# Shaping a minibinder against a Leptospira Hsp90 ATPase activator homologue

The starting design is a three-helix, 67-residue minibinder that sits with its second helix against the target and the other two making flanking contacts. The target is a Leptospira protein containing an activator of Hsp90 ATPase homologue 1/2-like C-terminal domain. All structures and outcomes here come from a predictive model, and no binding was measured.

Target: MKERNAVSVRIAECELILTRIFDAPRELVFKVWTDPKHVVKWWGPNQFTNPVCEMDLRPGGKYRFVMRSPDGVDYPVTGSYLEIVENERIVFTDLVGEHPTEWIDVMKNSIGLDKSEEANSLDSIVTVTFEDYEEKKTKLTIRSRFESNMVRDGFKKTGMVEGWTQSLERFEDQLSNG

Starting design: DVEKEFLDIVAEAFEEQGITYYQALSAYKKLARLFKENEDDEEALEKIAEEVREVAEEYYEKYNKKQ

Structure prediction before any mutation:
Amino acid sequence: MKERNAVSVRIAECELILTRIFDAPRELVFKVWTDPKHVVKWWGPNQFTNPVCEMDLRPGGKYRFVMRSPDGVDYPVTGSYLEIVENERIVFTDLVGEHPTEWIDVMKNSIGLDKSEEANSLDSIVTVTFEDYEEKKTKLTIRSRFESNMVRDGFKKTGMVEGWTQSLERFEDQLSNG
Amino acid sequence: DVEKEFLDIVAEAFEEQGITYYQALSAYKKLARLFKENEDDEEALEKIAEEVREVAEEYYEKYNKKQ
């Protein structure tokens, strides 16, 4: 397994930054990220399905990706697109407020947040960048900005890197189909 | 906080197996409940800690091991 296929992780102030190199041109990587016919097949960790995959890909447009576990639990991920620069960058909000209350409560406990804290303290802003890398490859970077270092650390220790790693393997499969 | 420390142990075990919290929610709930029911029983907590590792390995088999 080549090192360039691994997700690299960097921590910065209130941010968790993941990078992976794909053996595909930037335009194809961007298409697979932004086409709901692809997104419905790659979004989420292994064995999750996507009964809802709606996206209005424009600044101010909304998206709704419902991930469903093998146990039948739905995790609606929602948000708005803040910026879209074709083939270069997408900025969007990542809102977890529609997740099951159980998920939110355990996450707060793991972070050390008071149960009275609003669920929106777990929301983040995500910037995805698509950069040319060597010949016909793409460096994809997912930069998640959280409300605090404490929230960032909680997401990291509860498997955010592992979840993206699994999703990005599924993403790579879509690039092969694309 | 002792409960948070326990949940950190659970998180570490799942992280070692490449498992995300979305995949492991049921296990987190079960293990947290077992911890709370047994927090004053050192022998029970040792058995629960062993169960955490076993559960994490089961989740690796379910979600990450190739067929």
């Amino acid at each position: 397994m080549k090192e360039r296929n691994a997700v690299s992780v960097r921590i910065a102030e209130c941010e968790l930054i993941l990078t992976r190199i794909f053996d595909a041109p930037r335009e194809l990587v961007f298409k697979v990220w932004t086409d709901p016919k692809h997104v419905v097949k790659w979004w989420g960790p292994n064995q999750f399905t996507n009964p809802v995959c709606e996206m209005d890909l424009r600044p101010g447009g909304k998206y709704r990706f419902v991930m469903r576990s093998p146990d039948g639990v739905d995790y609606p991920v929602t948000g708005s697109y803040l910026e879209i620069v074709e083939n270069e960058r997408i900025v969007f909000t990542d809102l977890v407020g529609e997740h099951p209350t159980e998920w939110i409560d355990v996450m707060k406990n793991s972070i050390g947040l008071d149960k009275s804290e609003e669920a929106n303290s777990l929301d983040s802003i995500v910037t995805v960048t698509f950069e040319d890398y060597e010949e016909k490859k793409t460096k994809l970077t997912i930069r998640s900005r959280f409300e605090s270092n404490m929230v960032r650390d909680g997401f990291k220790k509860t498997g955010m890197v592992e979840g993206w790693t699994q999703s990005l393997e599924r993403f790579e499969d879509q690039l092969s189909n694309g | 906080d002792v409960e948070k420390e326990f949940l950190d142990i659970v998180a570490e075990a799942f992280e070692e197996q490449g498992i995300t919290y979305y995949q492991a929610l049921s296990a987190y709930k079960k293990l947290a409940r077992l911890f709370k029911e047994n927090e004053d029983d050192e022998e029970a907590l040792e058995k629960i800690a062993e169960e955490v590792r076993e559960v994490a390995e089961e989740y690796y088999e379910k979600y990450n091991k190739k067929q």

The binder's Tyr22 nestles among the target's Phe48, Met67, Tyr75, His99 and Trp103. Helix 1 passes the target's Lys157, and helix 3 reaches its Asn46 and Gln47. Each trial changes the working design, the best binder so far, and is compared with it.

## Trial 1

Q: What does Ala11Ser do in helix 1, where alanine rests against the target's Lys157?

A: It scores above the starting design and is kept. Serine preserves the contact and hydrogen-bonds to the Lys157 backbone, which probably explains the gain.

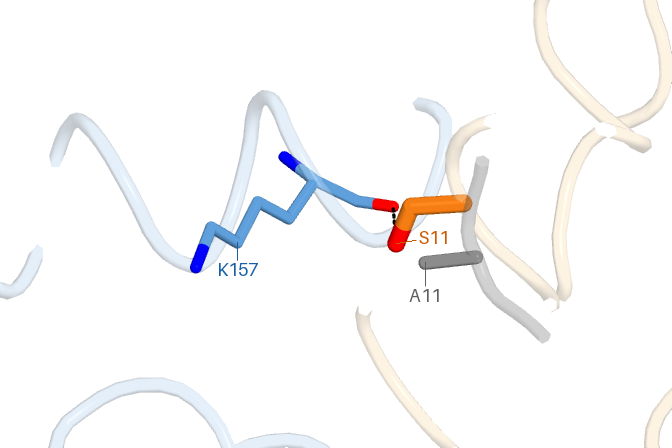
Ala11Ser beside the target's Lys157, with the old side chain gray, the new one orange and target residues blue. Throughout, dashed lines are the polar contacts of just the one model drawn; some don't hold up in repeat predictions, and the text doesn't count them.

## Trial 2

Q: How do Ile19Val, Lys62Tyr and Asn64Glu fare? Loop residue Ile19 grazes the target, Lys62 bonds through its backbone to the target's Gln47, and Asn64 hydrogen-bonds to the target's Asn46 and Gln166.

A: Computed binding goes down sharply. Positions 62 and 64 lose those bonds, and the binder's Tyr63 loses its backbone bond to the target's Asn46. A loosened helix 3 is the likely cause.

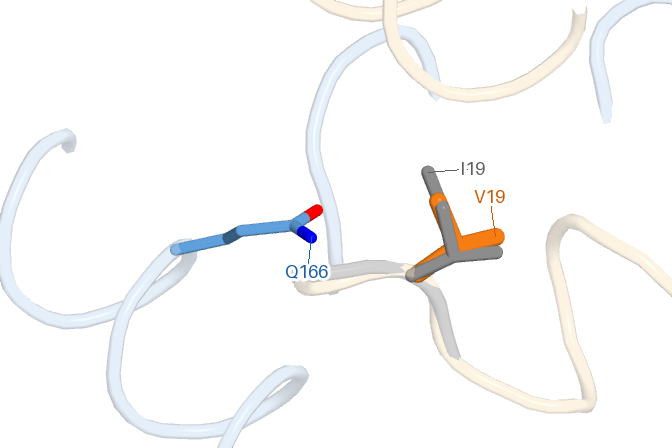
Ile19Val near the target's Gln166.

## Trial 3

Q: What about Leu7Phe, Glu15Gln and Tyr63Phe? Leu7 touches the target's Ser110, Glu15 lies near its like-charged Glu162, and Tyr63 leans on its Gln47 and Pro70.

A: The modelled interaction gets stronger, and all three are kept. Phe7 spreads across the target's Val106, Ser110, Lys157 and Thr158, while Gln15 hydrogen-bonds to its Lys156 backbone. Phe63 retains tyrosine's contacts. Broader packing and relief of charge repulsion may both help.

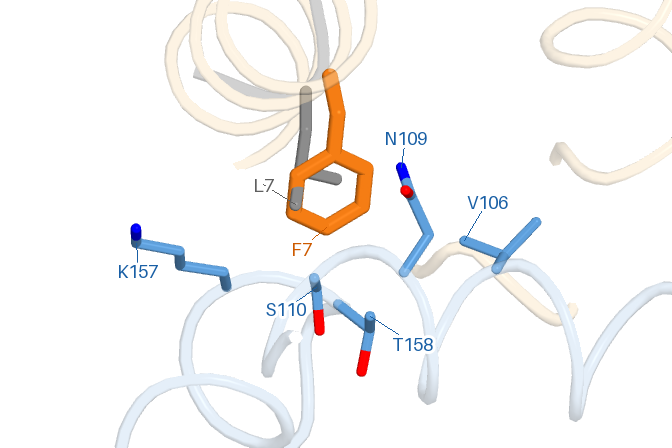
Leu7Phe with the target's Val106, Asn109, Ser110, Lys157 and Thr158.

## Trial 4

Q: What follows from Ser26Pro in helix 2, where serine only brushes the target's Asp71?

A: It scores below the working design. Proline also just brushes Asp71, but the binder's Phe7 and Ser11 lose a contact and a hydrogen bond, respectively, with the target's Lys157. Proline can bend a helix and may shift the fit here.

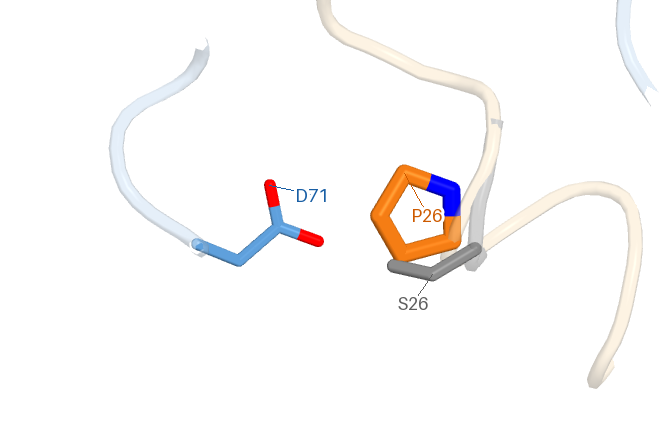
Ser26Pro beside the target's Asp71.

## Trial 5

Q: What if Ser26Pro comes with Glu5Lys and Leu25Phe? Glu5 has no lasting target contact, and Leu25 lies against the target's Glu102 and Trp103.

A: The score is about level, so the working design stands. Phe25 also reaches the target's Val106, while the binder's Phe7 loses much of its packing. Gains and losses may cancel.

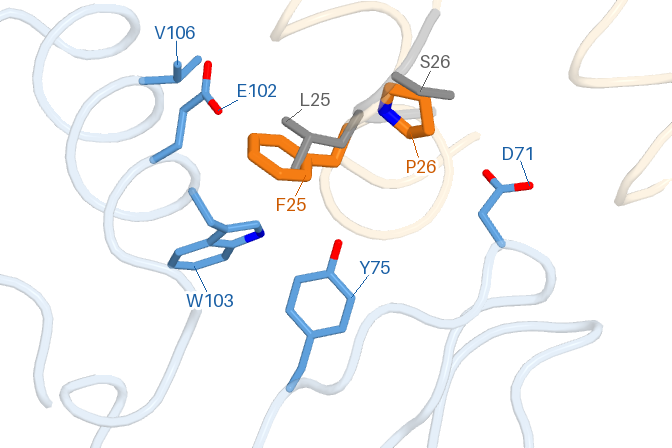
Leu25Phe and Ser26Pro with the target's Asp71, Tyr75, Glu102, Trp103 and Val106.

## Trial 6

Q: What comes of Tyr28Phe, Lys29Arg and Phe63Ala? Tyr28 touches the target's Val106, Lys29 forms a salt bridge with its Glu102, and Phe63 covers its Gln47 and Pro70.

A: The result is far inferior by the score. Phe28 and Ala63 have no stable contacts, and Arg29 pairs with the target's Asp71 instead. Losing several supports at once probably lets the binder shift.

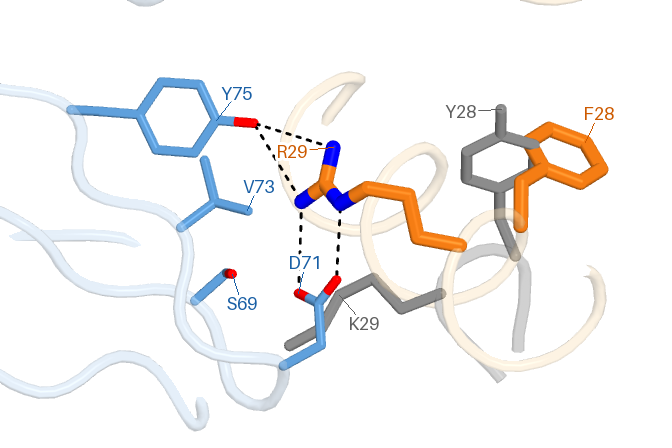
Lys29Arg and Tyr28Phe with the target's Ser69, Asp71, Val73 and Tyr75, the old binder laid onto the new pose.

## Trial 7

Q: Where do Ile19Val, Tyr21Leu and Arg33Lys lead? Tyr21 meets the target's Val106 and Thr158, Ile19 makes only glancing contact, and Arg33 makes none that lasts.

A: They are predicted to be tolerated, with no clear gain, and are set aside. Leu21 adds the target's Trp103 and Met107 to its neighbours. The binder's Ser11 hydrogen bond and Lys29 salt bridge disappear, perhaps offsetting that packing.

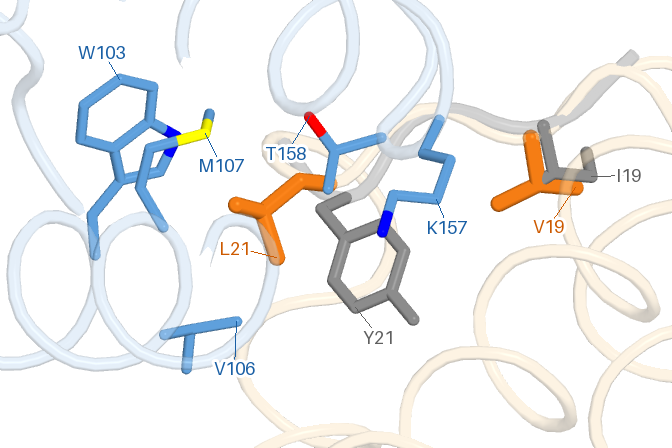
Tyr21Leu and Ile19Val with the target's Trp103, Val106, Met107, Lys157 and Thr158.

## Trial 8

Q: How does Tyr21Leu do alongside Leu25Phe and Ala27Glu? Tyr21 and Leu25 together touch the target's Glu102, Trp103, Val106 and Thr158, while Ala27 has no regular partner.

A: Computed binding goes up, and all three join the working design. Leu21 sits on the target's Trp103 and Thr158, Phe25 spans its Glu102, Trp103 and Val106, and the binder's Ser26 now hydrogen-bonds to its Asp71. Glu27 stays uninvolved. Leucine and phenylalanine may fit this largely hydrophobic patch well as a pair, though no change is isolated.

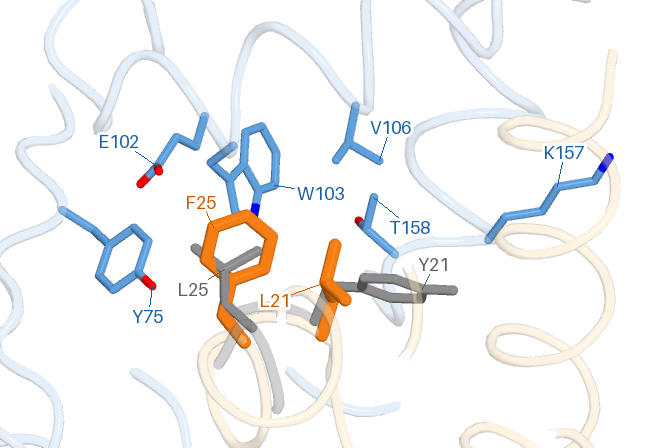
Leu25Phe and Tyr21Leu with the target's Tyr75, Glu102, Trp103, Val106, Lys157 and Thr158.

## Trial 9

Q: What happens with Ile19Val, Ser26Pro and Ile48Val? Ser26 bonds to the target's Asp71, Ile19 skims the surface, and Ile48 in helix 3 makes no steady contact.

A: The modelled interaction is essentially unchanged, and none is kept. Pro26 rests against Asp71 without the hydrogen bond, and neither valine engages the target. That bond appears dispensable.

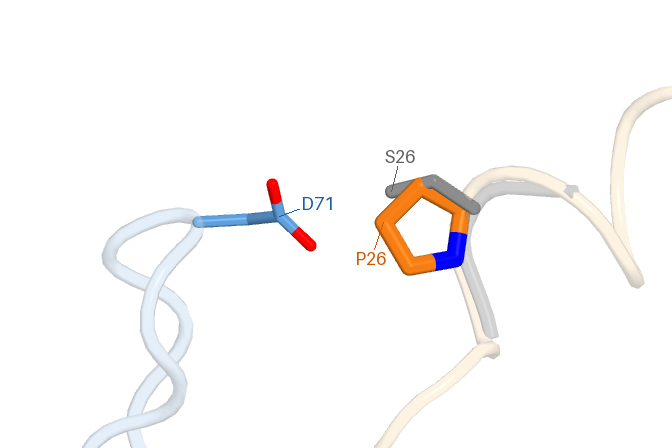
Ser26Pro next to the target's Asp71.

## Trial 10

Q: What is the effect of Leu21Ala, where leucine contacts the target's Trp103 and Thr158?

A: It is predicted to be damaging. Alanine keeps the backbone hydrogen bond to Thr158 but no longer reaches Trp103, and the binder's Phe7 loses some packing. A methyl group seems too small for this space.

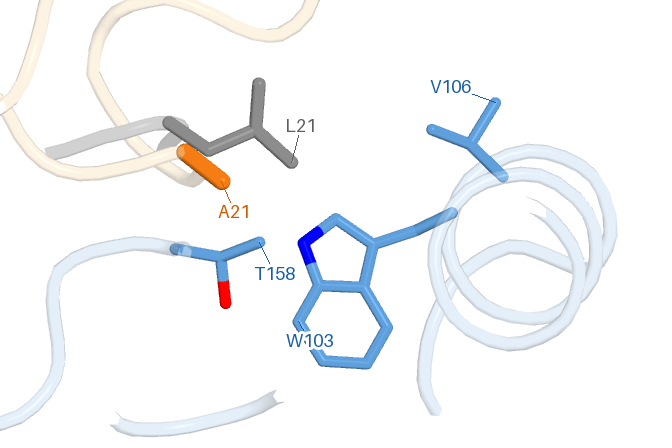
Leu21Ala with the target's Trp103, Val106 and Thr158.

## Trial 11

Q: What do Gln15Glu, Leu21Phe and Phe25Leu bring? Gln15 bonds to the target's Lys156 backbone, while Leu21 and Phe25 share its Trp103.

A: This variant scores far below the working design. Glu15 loses the bond and brings negative charge back beside the target's Glu162. Phe21 and Leu25 both still pack against the target, but the binder's Phe7 leaves the target's Val106 and Ser110. Repulsion and a displaced helix 1 could both contribute.

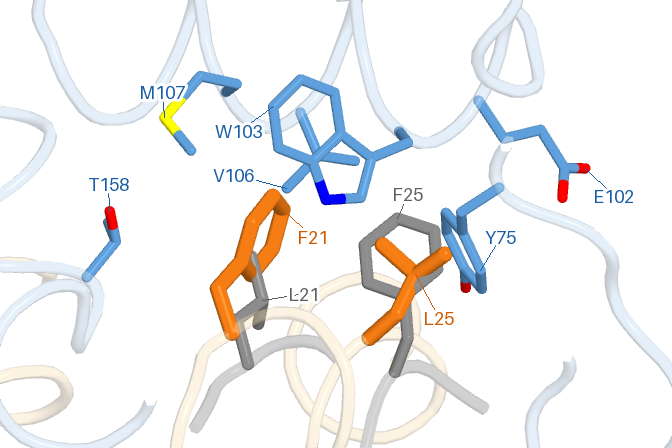
Leu21Phe and Phe25Leu with the target's Tyr75, Glu102, Trp103, Val106, Met107 and Thr158.

## Trial 12

Q: How does Glu5Lys fare alone, at a helix 1 position without lasting target contact?

A: Computed binding holds steady, and the change is not kept. Lysine finds no partner either, which is probably why reversing the charge matters little.

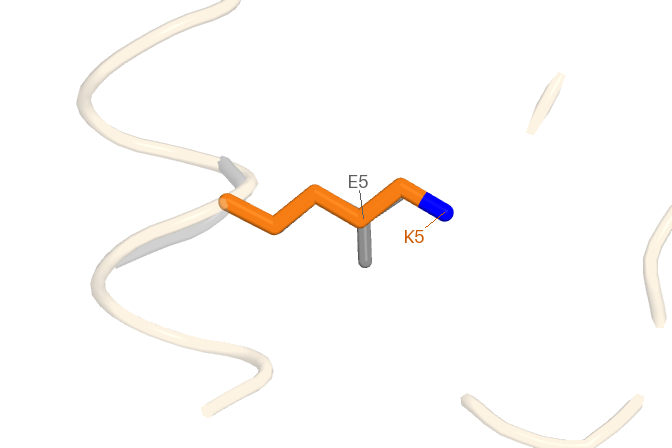
Glu5Lys, with no target residue close enough to be drawn.

## Trial 13

Q: What results from Ser11Leu, Gln15Leu and Leu21Gly? Ser11 and Gln15 hydrogen-bond to the target's backbone at Lys157 and Lys156, and Leu21 touches its Trp103 and Thr158.

A: The modelled interaction gets much weaker. The new leucines touch the target but cannot make those hydrogen bonds, and Gly21 keeps only its backbone bond to Thr158. Lost polar anchors and lost packing probably add up.

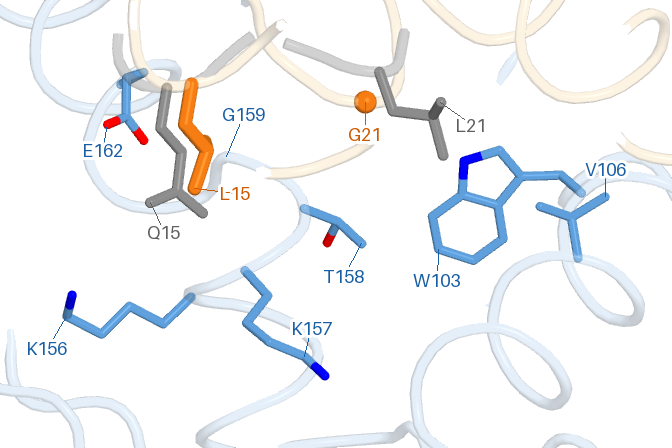
Gln15Leu and Leu21Gly with the target's Trp103, Val106, Lys156, Lys157, Thr158, Gly159 and Glu162.

## Trial 14

Q: What does Ser26Pro do alone, now that serine hydrogen-bonds to the target's Asp71?

A: It scores about the same and is not adopted. Proline trades the bond for simple contact with Asp71. Since it lowered the score in trial 4, its cost seems to depend on the surrounding residues.

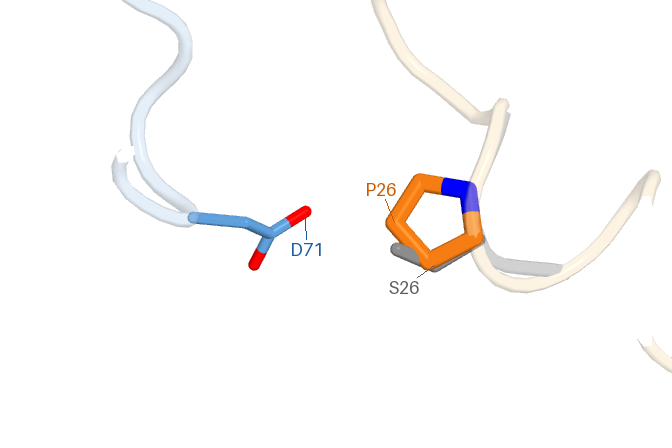
Ser26Pro against the target's Asp71.

## Trial 15

Q: How about Glu3Gln, Ile19Leu and Phe25Tyr? Glu3 and Ile19 only graze the target, while Phe25 lies across its Glu102, Trp103 and Val106.

A: Together they are predicted to be strongly damaging. Gln3 and Leu19 remain marginal. Tyr25 hydrogen-bonds to the backbone of the target's Glu102 and Trp103 but leaves Val106, and the binder's Lys62 loses its bond to the target's Gln47. Accommodating the hydroxyl may disturb the fit, though the blame cannot be assigned.

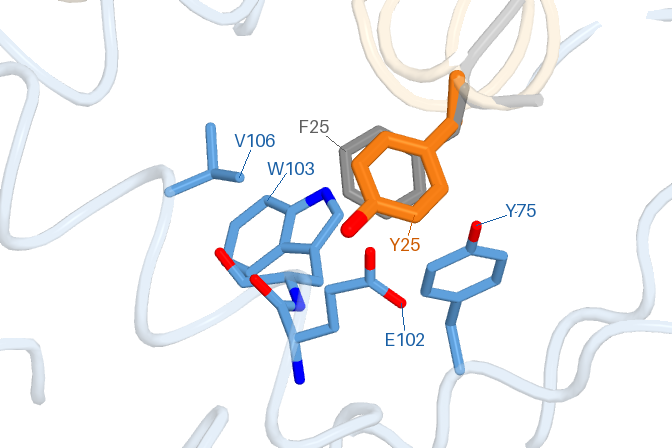
Phe25Tyr with the target's Tyr75, Glu102, Trp103 and Val106.

## Trial 16

Q: What do Leu21Tyr, Phe25Met and Ser26His do? Leu21 and Phe25 both touch the target's Trp103, and Ser26 bonds to its Asp71.

A: Computed binding falls steeply. Tyr21 exchanges Trp103 for the target's Val106, while Met25 and His26 keep their predecessors' partners. These modest contact differences do not explain so large a drop.

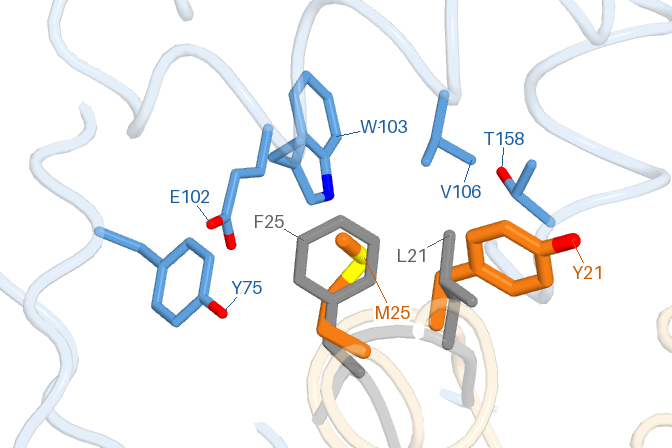
Phe25Met and Leu21Tyr with the target's Tyr75, Glu102, Trp103, Val106 and Thr158.

## The final design

The best design overall comes from trial 8 and carries Leu7Phe, Ala11Ser, Glu15Gln, Tyr21Leu, Leu25Phe, Ala27Glu and Tyr63Phe. It scores far above the start, with a confidently predicted interface.

Final design: DVEKEFFDIVSEAFQEQGITLYQAFSEYKKLARLFKENEDDEEALEKIAEEVREVAEEYYEKFNKKQ

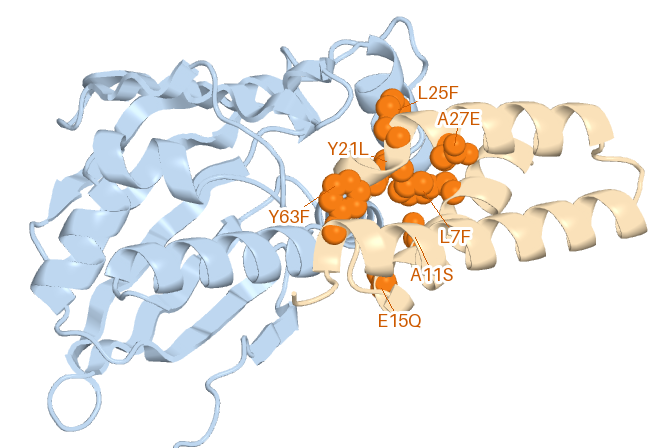
The whole final complex, target pale blue and binder pale orange, with side chains that differ from the start as orange spheres.

## What this target wants

The predictions favor a hydrophobic core around the target's Trp103, Val106 and Thr158, supplied by the binder's Phe7, Leu21 and Phe25, with the untested Tyr22 nestled alongside. In helix 1 they favor a small hydrogen-bond donor at 11 and neutral glutamine at 15, both reaching the target's backbone.

The favored design also keeps Tyr28 on the target's Val106, Lys29 paired with its Glu102, and an aromatic ring at 63 with Asn64 at its Asn46–Gln47 loop. Binder positions 5, 33 and 48 appear tolerant of the changes tried.

The predictions argue against shrinking position 21, and proline at 26 is neutral at best. On less certain evidence, from combined changes, they also disfavor an acid at 15, leucines at 11 and 15, tyrosine or methionine at 25, and disrupting the contacts of positions 62 to 64.